# Designing a minibinder for the CNA-B domain of Colossin-A

An exposed strand edge poses two chemical problems at once: its backbone needs hydrogen-bond partners, and the oily and polar side chains around it need compatible neighbours. Here that surface belongs to the CNA-B domain of Colossin-A from Dictyostelium discoideum, and the binder is a 91-residue miniprotein.

Target sequence: VEGITVRIYDSNFNFITSTVTNPSGIYIFDNLYPGVYNLAITPPVGFTISNNTLQDNKANATGYISIDLS

Starting binder: DNVLIIGSENPEEAAKLLEKVLKKKVKDPKEAKKVKKIVKRIKKIMEKLAKKIEKEPGDEAVIYMKVVTVNLDGEEITINILMSKNLFKPQ

In silico complex, binder last:
Amino acid sequence: VEGITVRIYDSNFNFITSTVTNPSGIYIFDNLYPGVYNLAITPPVGFTISNNTLQDNKANATGYISIDLS
Amino acid sequence: DNVLIIGSENPEEAAKLLEKVLKKKVKDPKEAKKVKKIVKRIKKIMEKLAKKIEKEPGDEAVIYMKVVTVNLDGEEITINILMSKNLFKPQ
């Protein structure tokens, strides 16, 4: 989905930066240091974040996707 | 700064963008061939993840991640690949 804002936070949930998905629905965060990160993906108007995620997934129930790259 | 996170639902388009990003990081022209090789590997990984996602039943949200470490210009770059489906549902 194009035009989705994705925010990235550090392990203490301090905001680092944001980006927007391109016309192909792709986003990249570059030039990061090793560490633990949390992503927040903003739903489009009229939508919410789905509650359930399947295995091999690091997303949590609070709507953040936890990524450990330490 | 040697970490990159890429999220996508489209392996082909994601690979094109990743190639552009990695080419900008390369200082040595000899490393440019390495970029194409790395992107080809990552595209295959994204395609495998997309296949797994397609097999998931129903309308449930799916997120799969894979971490790949590569070397460019003697620096180690860690790439987190995130593929997802059905992250949003109508209110």

All structures and binding outcomes here are computed, with no measurements behind them.

At the start, binder strand 1 pairs with the target backbone from Y27 to L32, with helix 1 alongside. Strands 2 and 3 meet target I65, I67 and L69, while the binder's tail follows target G46 to S50. Each round makes one or more substitutions in the running best and is compared with it. Residues belong to the binder unless marked as the target's.

## Round 1: M65P

Does M65P strengthen or weaken binding?

Prediction: It weakens binding, so the starting design remains the running best.

M65, in strand 2, rests against target I65 and I67. Proline gives up both and touches target D56 instead. It also lacks a backbone NH, so it may disturb the strand itself.

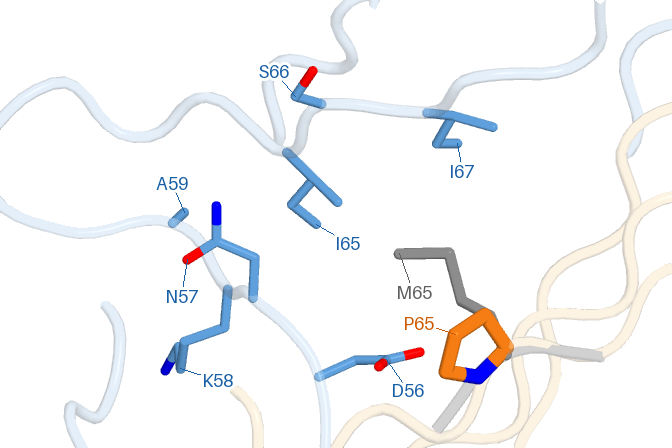
M65P near target D56, I65 and I67, with the old side chain gray, the new one orange and target residues blue. Dashes in these pictures mark polar contacts in a single prediction; the description keeps to bonds found in a majority of the models.

## Round 2: D1N, M65E and K89S

Do D1N, M65E and K89S make this a weaker binder?

Prediction: A stronger one, in fact. All three are carried forward.

At the N-terminus, N1 keeps contact with target Y33 but not N31. E65 trades methionine's hydrophobic contacts for a salt bridge with target K58. In strand 4, S89 retains the backbone pairing with target T48 and adds hydrogen bonds to target S50. Either new polar link could help, but this round cannot separate them.

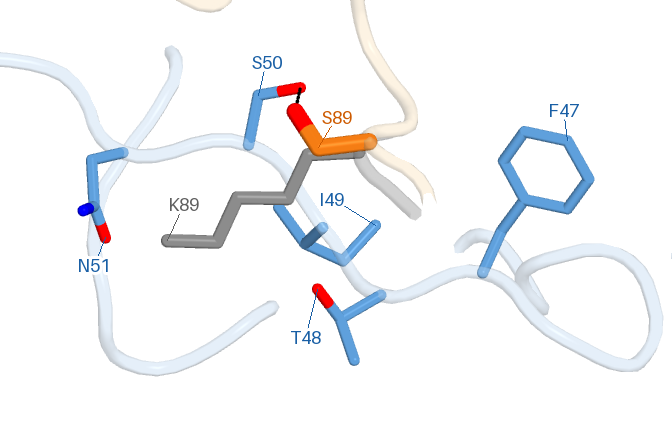
K89S beside target T48, I49 and S50.

## Round 3: S8A

What does S8A do to the strength of the complex?

Prediction: It strengthens it slightly, and A8 joins the running best.

Both side chains sit in strand 1 against target I26. Removing the hydroxyl plausibly gives that oily neighbour a better-matched partner.

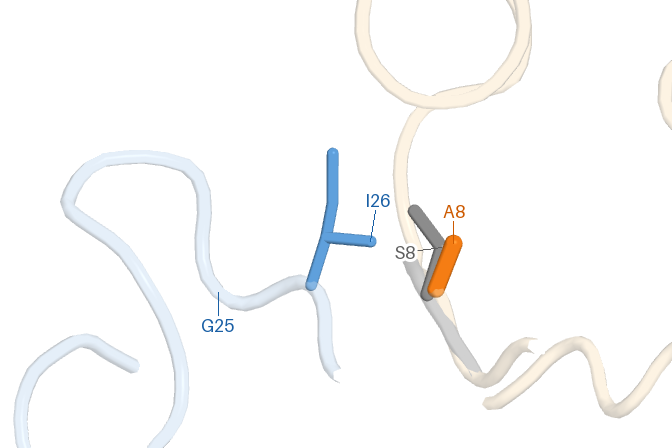
S8A beside target G25 and I26.

## Round 4: A61Q, I63T and Y64T

Do A61Q, I63T and Y64T make the binder stickier?

Prediction: No, it is about equally sticky, and none is kept.

Loop residue Q61 adds a hydrogen bond to target N57. In strand 2, T63 preserves its backbone bonds but loses target A59 and I65, while T64 leaves target D56 and N57 and only grazes K58. Gains and losses may cancel.

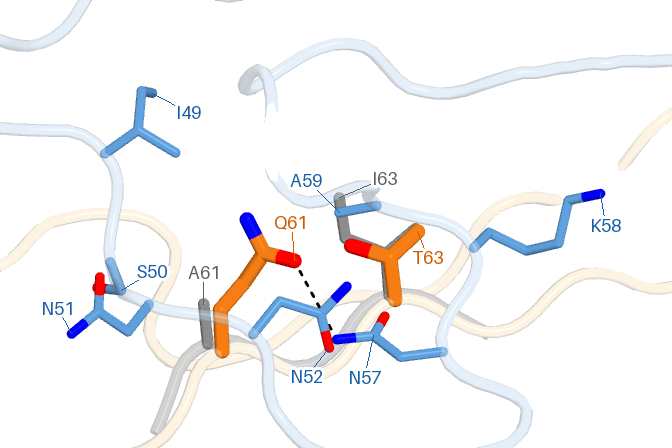
A61Q and I63T near target S50, N51, N57 and K58.

## Round 5: N1V

Is N1V tolerated without loss of affinity?

Prediction: No, a little affinity is lost. N1 stays.

Valine keeps the terminal contacts with target N31 and Y33 and adds L32. These contacts do not explain the decline, though a chain end may prefer a side chain that is comfortable in water.

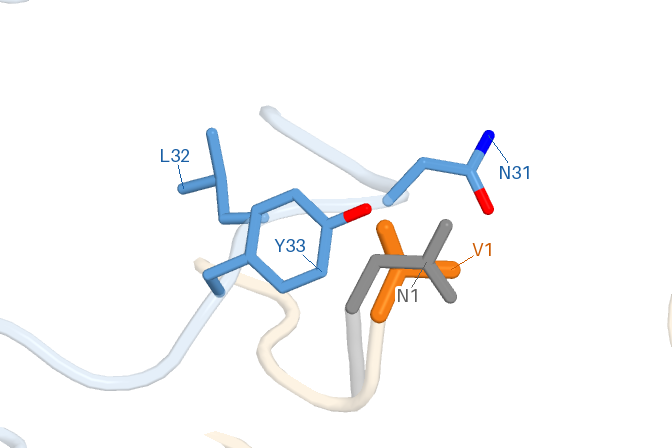
N1V beside target N31, L32 and Y33.

## Round 6: N80L

Gain, loss or no change from N80L?

Prediction: A slight loss, so N80 is retained.

In strand 3, N80 touches target L69, and leucine reaches target I67 as well. That looks like a good hydrophobic match, but I5 loses its own contact with target I67, and A61 and I63 lose backbone hydrogen bonds to target N57. The rearrangement may cost more than the new packing returns.

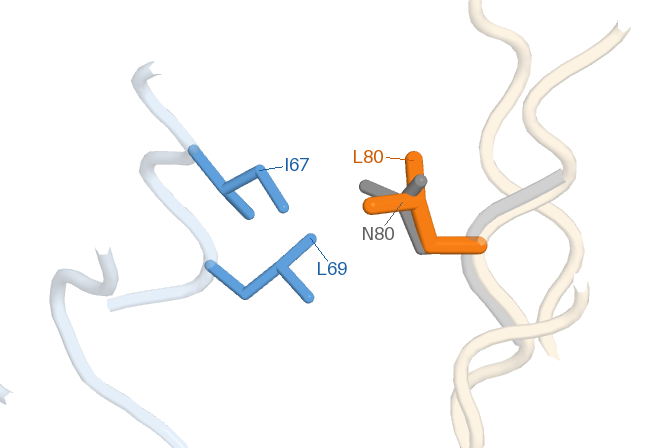
N80L beside target I67 and L69.

## Round 7: L17A

Does L17A strengthen or weaken binding?

Prediction: Neither; binding stays about the same. The running best keeps L17.

From helix 1, leucine covers target I26 and I28, whereas alanine reaches only the first. The helix's contact with target I28 seems dispensable at this position, perhaps because strand 1 also covers that residue.

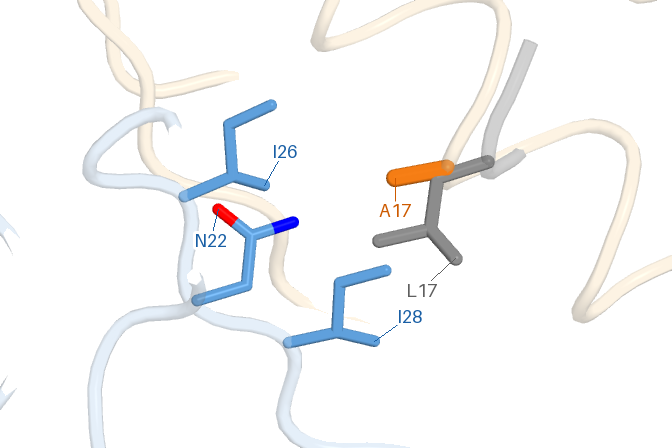
L17A near target N22, I26 and I28.

## Round 8: N1E, V3I and Q91S

Might N1E, V3I and Q91S make this a weaker binder?

Prediction: Yes, a weaker binder. All three are set aside.

E1 only brushes target N31 and Y33, where N1 sits firmly. In strand 1, I3 keeps valine's contacts and adds target L69. At the C-terminus, S91 holds the backbone bond to target G46 but loses glutamine's packing along target G46, F47 and T48. Looser chain ends are a plausible cause, although no substitution is isolated.

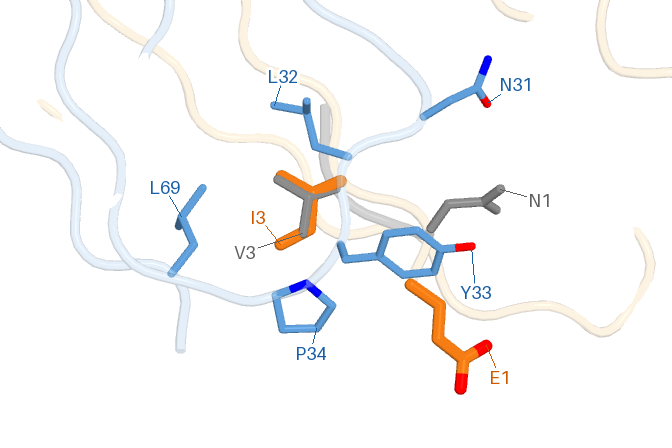
V3I and N1E near target N31, L32, Y33, P34 and L69.

## Round 9: N1Q, I5V and T78V

What do N1Q, I5V and T78V do to the strength of the complex?

Prediction: Nothing notable, and the running best is unchanged.

Q1, another neutral amide, still meets target N31 and Y33. In strand 1, V5 loses target L32 but keeps target F29 and I67, along with its backbone pairing. Position 78, in strand 3, hardly reaches target L69 with either side chain.

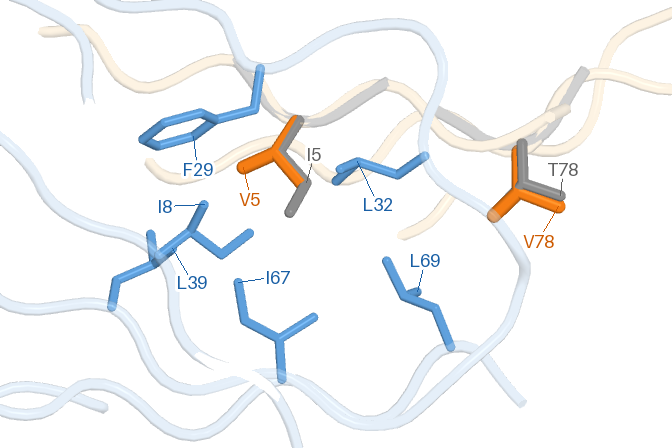
I5V and T78V near target F29, L32, I67 and L69.

## Round 10: N2Q and N80L

Do N2Q and N80L make the binder stickier?

Prediction: No, slightly less sticky. The pair is dropped.

In strand 1, Q2 loses asparagine's backbone pairing with target L32. L80 again gains target I67 as I5 loses it. The outcome resembles that of N80L alone, suggesting that N2Q matters little here.

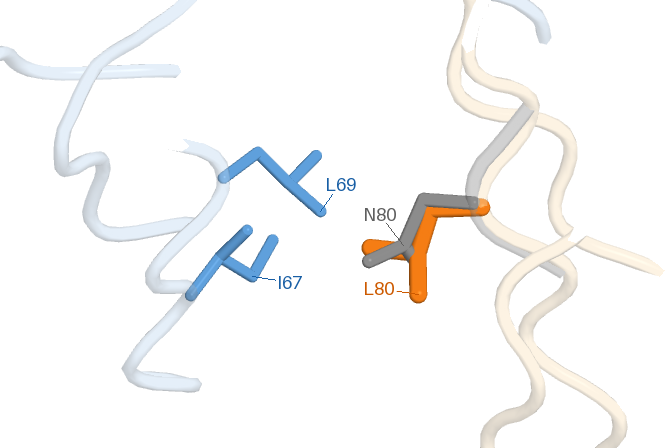
N80L with target I67 and L69.

## Round 11: N2Q and S84E

Are N2Q and S84E tolerated without loss of affinity?

Prediction: Yes, and affinity even improves. Both enter the running best.

Q2 again gives up the bond to target L32. S84, in strand 3, has no steady target partner, but the longer glutamate lies against target Y27 and hydrogen-bonds to it. Tyrosine suits this arrangement, offering both a ring and a hydroxyl donor. Since N2Q appears roughly neutral in round 10, S84E is the likelier contributor, though it is not tested alone.

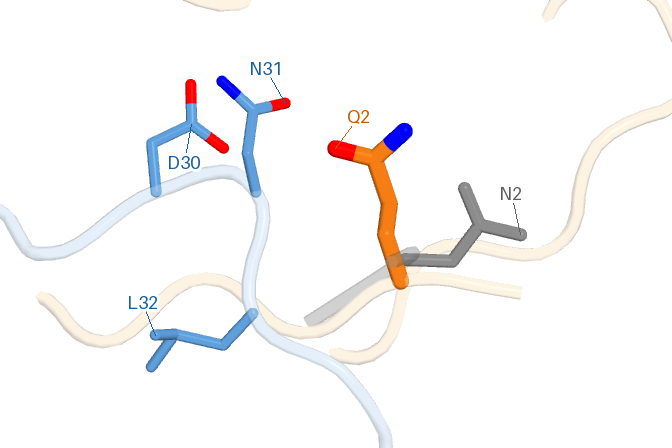
N2Q beside target D30, N31 and L32.

## Round 12: F88T, S89V and P90W

Gain, loss or no change from F88T, S89V and P90W?

Prediction: A loss, so strand 4 stays as it is.

F88 nestles among target V1, I4, I41, P43, P44, F47 and I49. The small, polar threonine retains only target I4, P43 and F47. V89 loses the hydrogen bonds to target S50, while W90 adds target G46 to proline's contact with F47. An underfilled hydrophobic pocket and the missing bonds may both contribute.

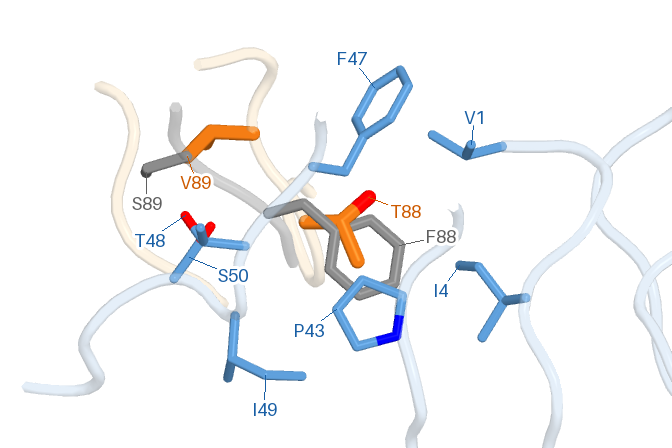
F88T and S89V among target I4, P43, F47, T48 and S50.

## Round 13: Y64K

Does Y64K strengthen or weaken binding?

Prediction: It strengthens binding slightly, and K64 is carried forward.

Y64 leans on target D56 and N57. Lysine instead forms a salt bridge with target D56 and a hydrogen bond to its backbone. A complementary charge appears to suit this polar loop a little better than an aromatic ring.

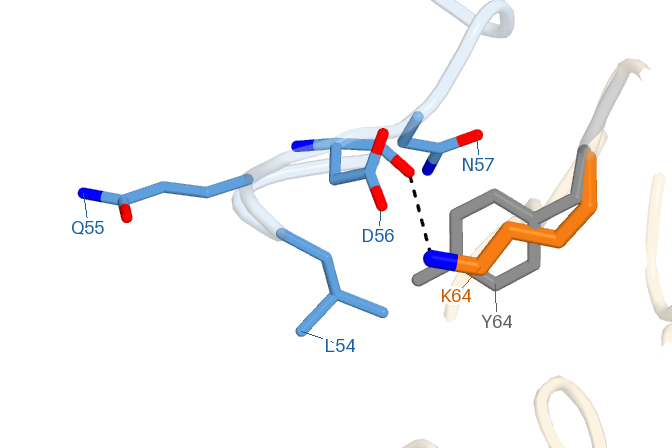
Y64K beside target L54, Q55, D56 and N57.

## Round 14: Q2Y, V3I and Q91H

Would Q2Y, V3I and Q91H make this a weaker binder?

Prediction: Yes, weaker. The running best stands.

Y2 settles against target N31, which glutamine only skims, and I3 has the same partners as valine. H91 preserves the terminal packing but loses a hydrogen bond to the backbone of target F47. As in round 8, V3I accompanies the removal of Q91, so either could be responsible, as could Q2Y.

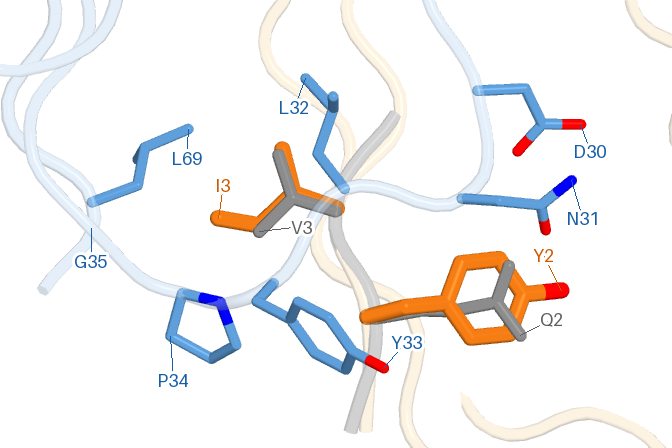
V3I and Q2Y near target N31, L32, Y33, P34 and L69.

## Round 15: G7F and L82Y

What do G7F and L82Y do to the strength of the complex?

Prediction: They weaken it greatly. Neither is kept.

F7 retains glycine's backbone pairing with target Y27 and adds packing against target Y27 and I41. In strand 3, Y82 presses on target I67, which leucine scarcely reaches. Elsewhere, V3 loses its bond to target N31 and its contact with target Y33, and L4 loses target I28. The two added rings may crowd the interface and shift strand 1.

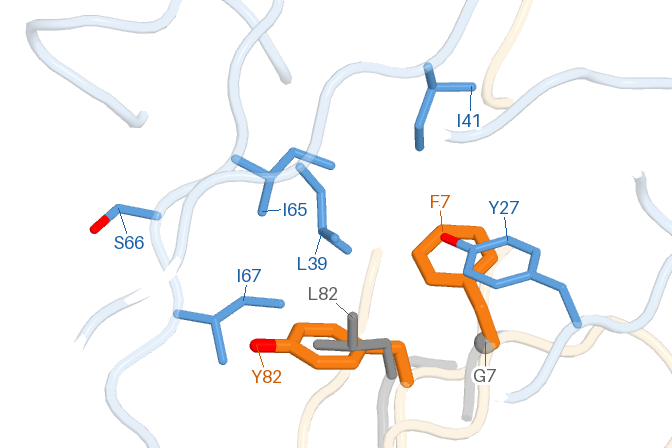
G7F and L82Y among target Y27, L39, I41 and I67.

## Round 16: L4W

Does L4W make the binder stickier?

Prediction: No, about equally sticky, so L4 remains.

Leucine and tryptophan both lie against target I28 and D30. This strand 1 position apparently has room for a large ring but draws no net benefit from it.

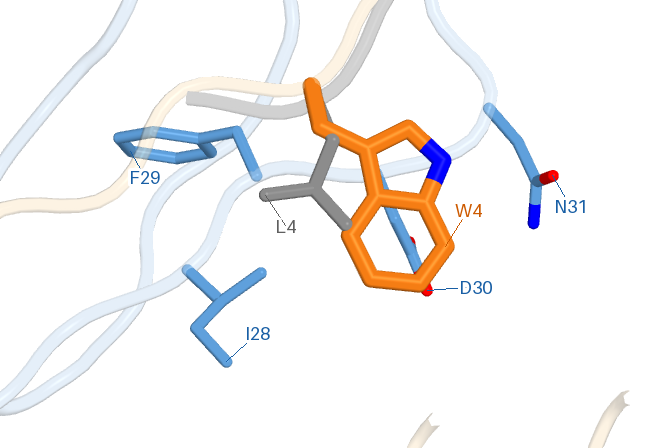
L4W beside target I28, F29 and D30.

## Round 17: E65N

Is E65N tolerated without loss of affinity?

Prediction: No, affinity is lost, and E65 stays.

The shorter, neutral asparagine contacts target D56 and makes a backbone hydrogen bond to it, but the salt bridge with target K58 disappears. This single substitution supports the inference that the charge pair introduced in round 2 is useful.

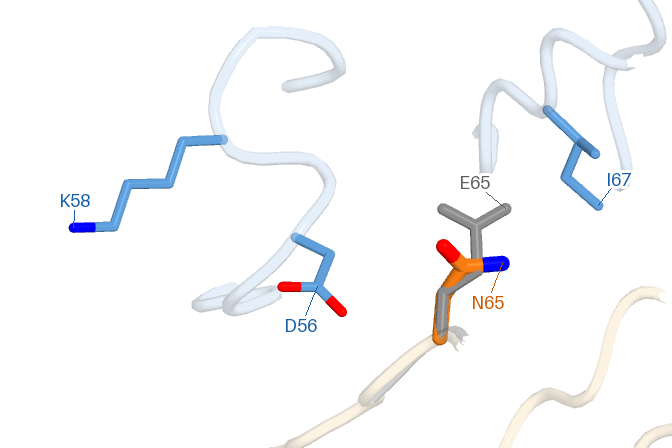
E65N near target D56, K58 and I67.

## The overall best design

The design from round 13 is the overall best. It carries D1N, N2Q, S8A, Y64K, M65E, S84E and K89S, is predicted to be far better than the start, and has a confidently modelled interface.

Final binder: NQVLIIGAENPEEAAKLLEKVLKKKVKDPKEAKKVKKIVKRIKKIMEKLAKKIEKEPGDEAVIKEKVVTVNLDGEEITINILMEKNLFSPQ

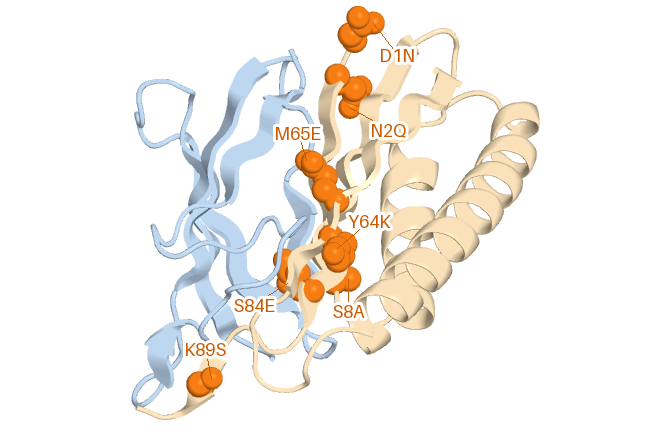
The whole final complex, with the target pale blue, the binder pale orange and side chains that differ from the start as orange spheres.

## What this target wants from a binder

The predictions favor backbone pairing along two stretches: V3, I5 and G7 with target Y27 to L32, and L87, S89 and Q91 with target G46 to S50. Hydrophobic side chains support both, with a small alanine at position 8 against target I26 and the F88 ring in the pocket around target I4, P43 and F47. Positions 4 and 17 tolerate the size changes tried.

Around this framework, the predictions favor matched polar partners: glutamate at 65 for target K58 and, more modestly, lysine at 64 for target D56. Glutamate at 84 for target Y27, serine at 89 for target S50 and glutamine at 91 along target F47 also look useful, although that evidence comes from combined substitutions.

The predictions disfavor proline or asparagine at 65 and, mildly, valine at 1 or leucine at 80. They also argue against replacing F88, S89 and P90 as in round 12, combining V3I with the loss of Q91 and, above all, placing aromatic rings at 7 and 82 together. Added bulk can make new contacts while costing existing ones nearby.